Changing a minibinder one residue at a time against a PorT family protein

The starting design was a helical minibinder of 85 residues, and its target was a PorT family protein from Flavobacteriaceae. At the outset the binder had no reliably predicted way of sitting on the target. All structures and binding effects described here were computed, and none was measured.

Target sequence: MKYFFIVISTIVLSSSVSAQMTHGFELGANLMSSNFDIDNQEIDTKTAVGPRGGYVGEYNLNESVFLRGAALFMQKGFKFENENWVINSIDVPISIGYSTKISSDKLKWFIDAGASIEFNTKATTRIDDETVELIIGKEEGDIKSTSSGISFGTGLEFASLLKFRANYYTGLTNMINTSGSDNWKNQYIGLSLNFLFRK

Starting binder sequence: SKEKAKRLREAFEEFKKAFEENPSIDYKETALKLLKVLAADPKVSSGKAVFGYNLIKKLLDEKPSEEIIKKAIELIEKLLEKLEQ

Here is the predicted structure of the unmutated complex.
Amino acid sequence: MKYFFIVISTIVLSSSVSAQMTHGFELGANLMSSNFDIDNQEIDTKTAVGPRGGYVGEYNLNESVFLRGAALFMQKGFKFENENWVINSIDVPISIGYSTKISSDKLKWFIDAGASIEFNTKATTRIDDETVELIIGKEEGDIKSTSSGISFGTGLEFASLLKFRANYYTGLTNMINTSGSDNWKNQYIGLSLNFLFRK
Amino acid sequence: SKEKAKRLREAFEEFKKAFEENPSIDYKETALKLLKVLAADPKVSSGKAVFGYNLIKKLLDEKPSEEIIKKAIELIEKLLEKLEQ
């Protein structure tokens, strides 16, 4: 027990002393086109737009390889018949990435891939211009309170201060609590700016 | 809430009986009104319930149909059962 804590503490302290750590915040939007099936029928949905944002941390493993972690407010969902179907969540993605210079010391291109666990806080849609809150819970038909997904991202980093990032996200969780055939798997293209603060 | 469920059940059974005795597309507004009240109820609302309302409304608005009203009746009954629990 003692040696396990010593080893873990040493790893954490070594990481926190590293000059390769950056943090910042993210602001952006999701172009949300989740998959939605009711009674074995795929429903023709349209893209909706929702905000995203929060805290981002990055750790350089070397000149080219980095780890990315974030705590983000997210909207996910879709549009059906001009009505938005939206899940609000706090997402905790963890990713590994590769970056390289493309034209100068100030411009880098990157890609990343990772997974997230998400805490779903609210689900809403509309009936005849009235907002309706969908139940988050464990009963049949409820929206699940936790979920997971995977993401692939790419973009540009300018002067180690600003990243423009695009990512494709696909959910691994059916958001509908059901033993039947109804399905709601979140999917979106995200576009975001990451403002980085060194040290 | 028990009082709401009782009133809705009574209205539904009266509507269902009238429709079964003399099916007609004239029951569109009655079916949609009952379904809306149920799908929007906090105890009952779910993705399936709200989607079912929106789909049935779309279909009946485009082309009223006794078959679609029958589907509305089926959904109303399921939602009432959940509300009555």

Each trial made one change to the binder and compared the result with the reference, meaning the best design up to that point.

Trial 1 made the change K43F, and the variant was expected to bind less well than the reference. A charged lysine in a binder loop became an aromatic phenylalanine. Neither version settled into a dependable pose, so no contact could account for the decline.

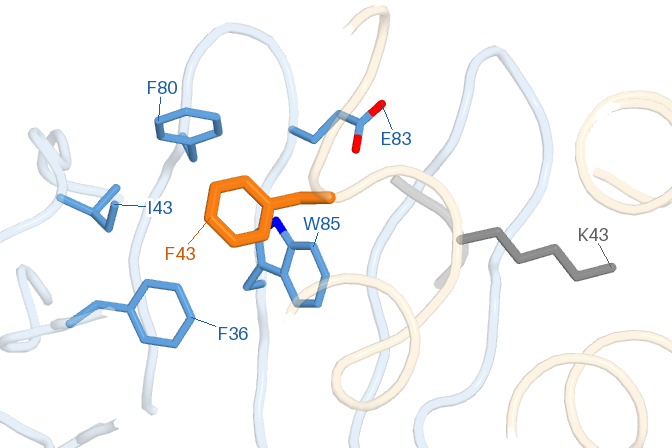
K43F with target F36, I43, F80, E83 and W85, the old binder laid onto the new pose; in the close-ups the old side chain is gray, the new one orange and target residues blue. These views use one predicted model apiece and draw its polar contacts as dashes; a bond that most other predictions lack is treated as absent in the text.

Trial 2 tried F51L in helix 3, which left modelled binding about the same. Leucine kept the position hydrophobic while giving up the ring. The binder's placement remained uncertain, and the reference was kept.

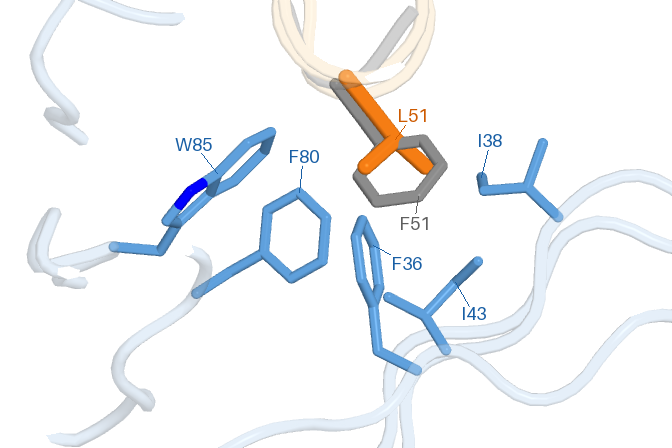
F51L with target F36, I38, I43, F80 and W85.

In trial 3, predicted binding after P42V remained comparable. Replacing this loop proline would be expected to loosen the backbone. The valine only grazed target I135, and the change was not carried forward.

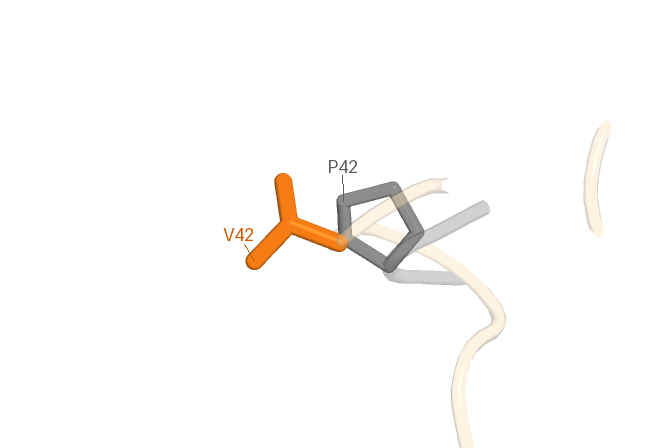
P42V, with no target residue near enough to be drawn.

Trial 4 introduced F51D, which was predicted to reduce affinity. With no trustworthy pose, contacts offered no explanation. Since leucine had been tolerated here and charged aspartate was not, the position may have favored a nonpolar side chain.

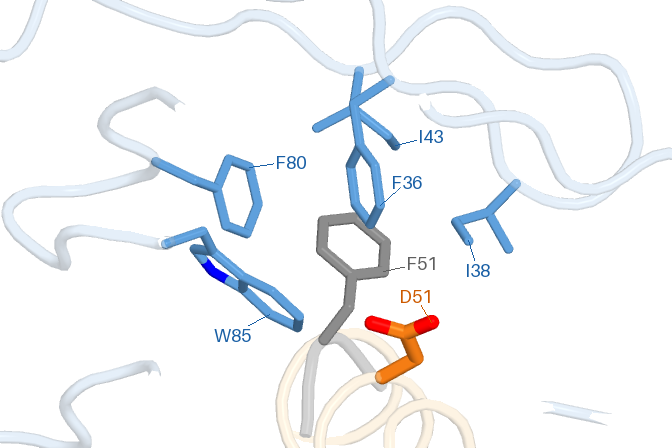
F51D with target F36, I38, I43, F80 and W85.

In trial 5, S45L lowered computed binding. A small, polar loop residue became larger and hydrophobic, but the binder's position was too uncertain to say what this did at the interface.

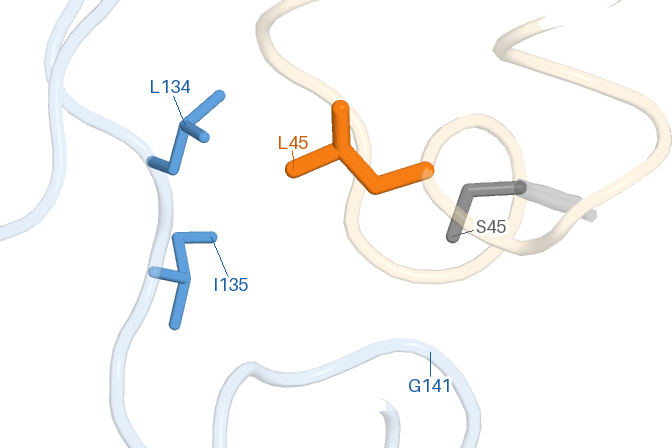
S45L with target L134, I135 and G141, the old binder laid onto the new pose.

With Y53R in trial 6, predicted recognition of the target was poorer. The change exchanged an aromatic ring in helix 3 for a flexible, positively charged side chain. Again, neither version gave contacts reliable enough to interpret.

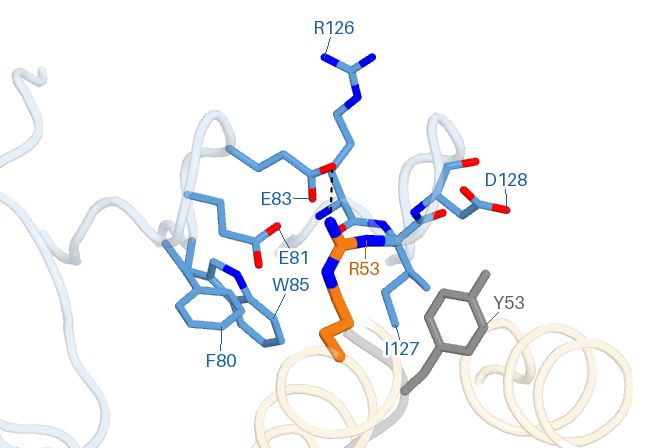
Y53R with target F80, E81, E83, W85, R126, I127 and D128.

Given K58I in trial 7, the variant was expected to fall short of the reference. Isoleucine removed a positive charge from helix 3 and branches close to the backbone, which helices tend to dislike. Without a settled pose, the cause stayed open.

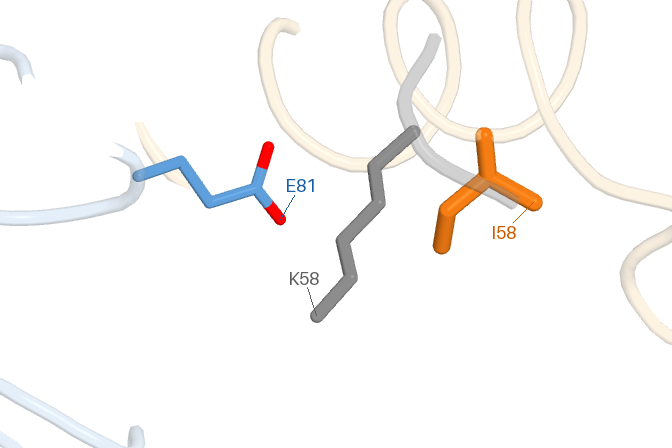
K58I with target E81.

Trial 8 made the change L59Q, which greatly increased modelled binding. The new glutamine in helix 3 only brushed Q41 in a target loop, far too little to explain the gain. A polar side chain may have suited this spot better, or altered how the helix sat. The variant became the reference, and it had a defined pose, with helix 3 lying against hydrophobic target residues.

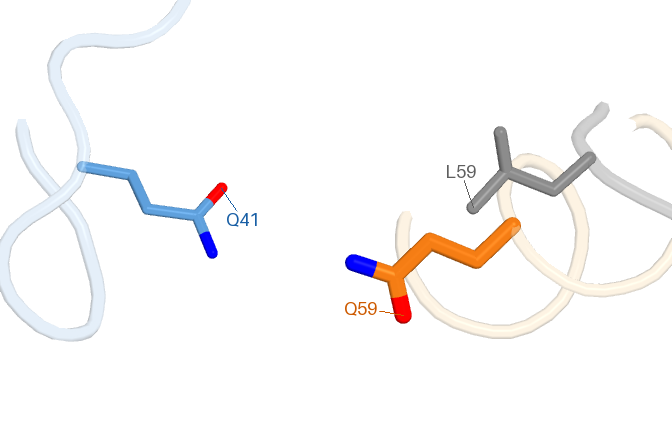
L59Q with target Q41.

In trial 9, predicted binding after A40E deteriorated sharply. The alanine in helix 2 had lightly touched target I127 and V132, whereas the glutamate lay near target E130, putting like charges together. Elsewhere, binder S46 lost its contact with target G141, while binder V50 gained one with target T125. Repulsion that shifted the binder was a plausible cause.

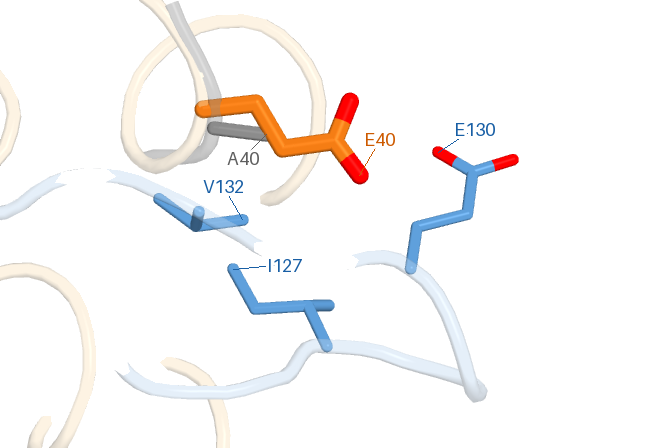
A40E with target I127, E130 and V132.

Trial 10 tested K58Y, which was predicted to reduce affinity greatly. The lysine had both rested against target E81 and formed a salt bridge with it. Tyrosine kept the contact but could not pair charges, and a new contact between binder N54 and target W85 did not compensate. Together with K58I, this suggested that the positive charge mattered.

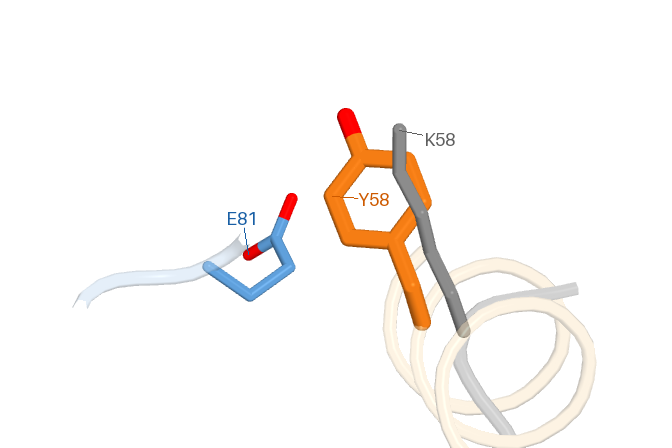
K58Y with target E81.

In trial 11, V50L left computed binding far below the reference. The valine in helix 3 had nestled against target W85, I127 and L134; with leucine, the binder no longer had a reliable pose. Both residues are hydrophobic, so the likely problem was shape: leucine reaches farther and may not have fitted this snug site.

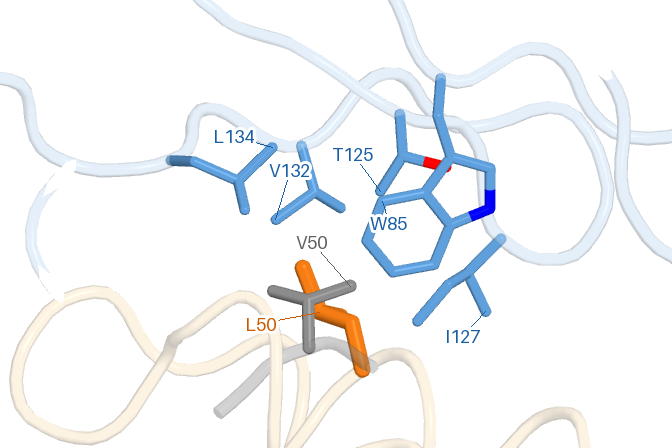
V50L with target W85, T125, I127, V132 and L134.

With G47A in trial 12, predicted recognition of the target was better. The glycine, early in helix 3, had formed a backbone hydrogen bond with the backbone of target G141. Alanine preserved that bond and added contact with I143 in the same target loop. The methyl group probably filled a small space, and alanine also favors a helix more than glycine does. G47A joined L59Q in the reference.

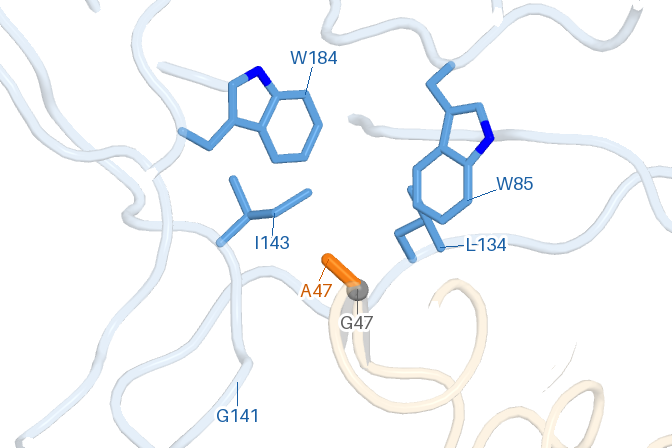
G47A with target W85, L134, G141, I143 and W184.

Given F51M in trial 13, the variant was expected to surpass the reference. Phenylalanine had lain against target F36, I38, I43, F80 and W85. Methionine kept all of these and also reached target F78. Nearby, binder A47 gained contact with target W184, binder K48 with target I38, and binder L55 with target I43. A long, flexible side chain may have followed this largely aromatic pocket better than a rigid ring, letting the helix settle closer. The change was carried forward.

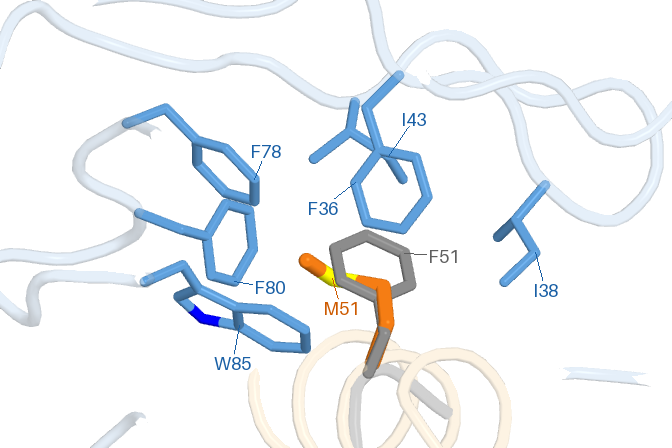
F51M with target F36, I38, I43, F78, F80 and W85.

Trial 14 made the change S45F, which greatly decreased modelled binding. The serine had hydrogen-bonded to the backbone of target E133, while its own backbone bonded to that of target I135. Phenylalanine lay against target V132, E133 and L134 but made neither bond, and binder A47 lost contact with target W184. Bulk apparently could not substitute for well-placed hydrogen bonds, a reading consistent with S45L.

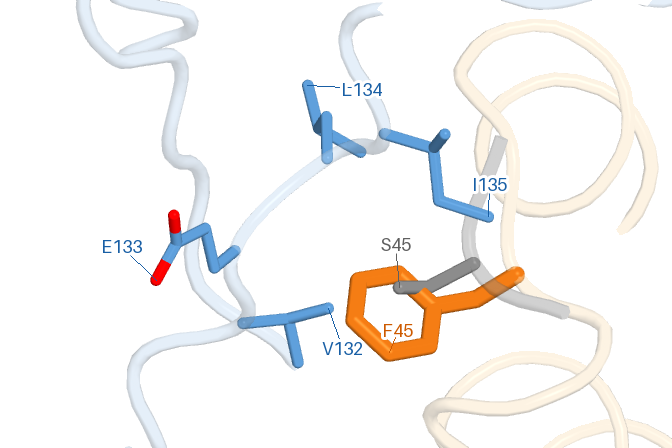
S45F with target V132, E133, L134 and I135.

In trial 15, predicted binding after M51V deteriorated sharply. Valine still touched target F36, I38 and W85, but no longer I43, F78 or F80. Binder A47 gained contacts with target F36 and W85, and binder V50 with target T125, yet binder S45 lost its hydrogen bonds and binder S46 left target G141. Valine was probably too short for the pocket, so the binder shifted at the expense of its loop contacts.

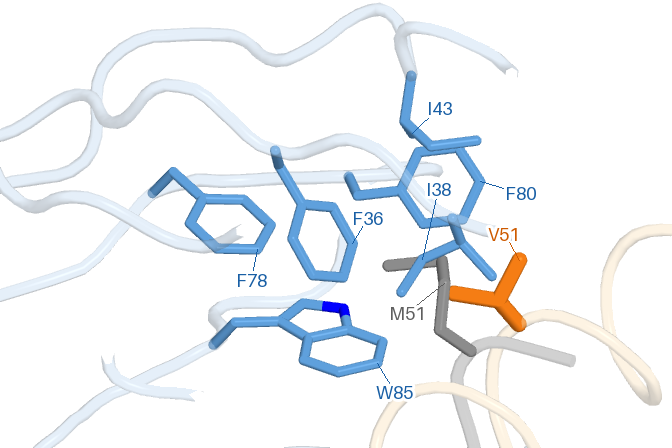
M51V with target F36, I38, I43, F78, F80 and W85.

The best design overall came from trial 13 and carried G47A, F51M and L59Q. It was predicted to bind far better than the start, with a confidently modelled interface.

Final binder sequence: SKEKAKRLREAFEEFKKAFEENPSIDYKETALKLLKVLAADPKVSSAKAVMGYNLIKKQLDEKPSEEIIKKAIELIEKLLEKLEQ

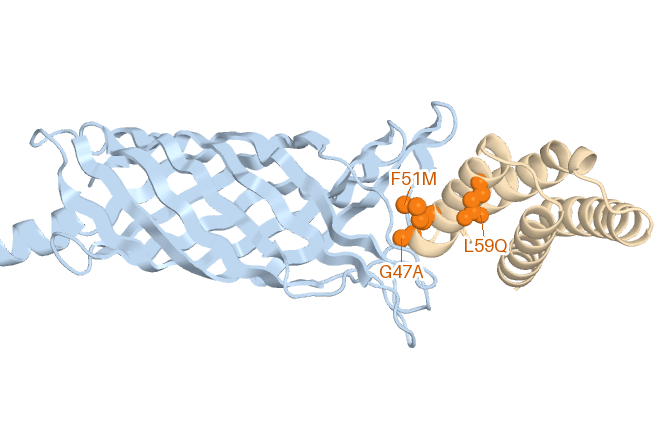
The whole final complex, with the target pale blue, the binder pale orange and the side chains that differ from the start as orange spheres.

The predictions favored a binder that laid helix 3 on the target's hydrophobic surface with closely fitted side chains. Binder position 51 did best with long, flexible methionine in the pocket formed by target F36, I38, I43, F78, F80 and W85. Position 50 favored compact valine against target W85, I127 and L134, and position 47 favored alanine beside target I143 and W184. Binder Y53, N54 and L55 extended the contact over target I127, F80 and I43.

Around that core, the predictions favored polar residues: serine at binder position 45 for bonding to the target backbone, lysine at 58 for target E81, and glutamine at 59 for reasons the contacts left unclear. Binder K36 also paired with target D128, K48 with target D39, E140 and D182, and K82 with target E139 and D142, although no trial tested these lysines. The changes to avoid, by these predictions, were a negative charge at binder position 40 or 51, a short side chain at 51, extra bulk at 45 or 50, arginine at 53, phenylalanine at 43, and loss of the positive charge at 58.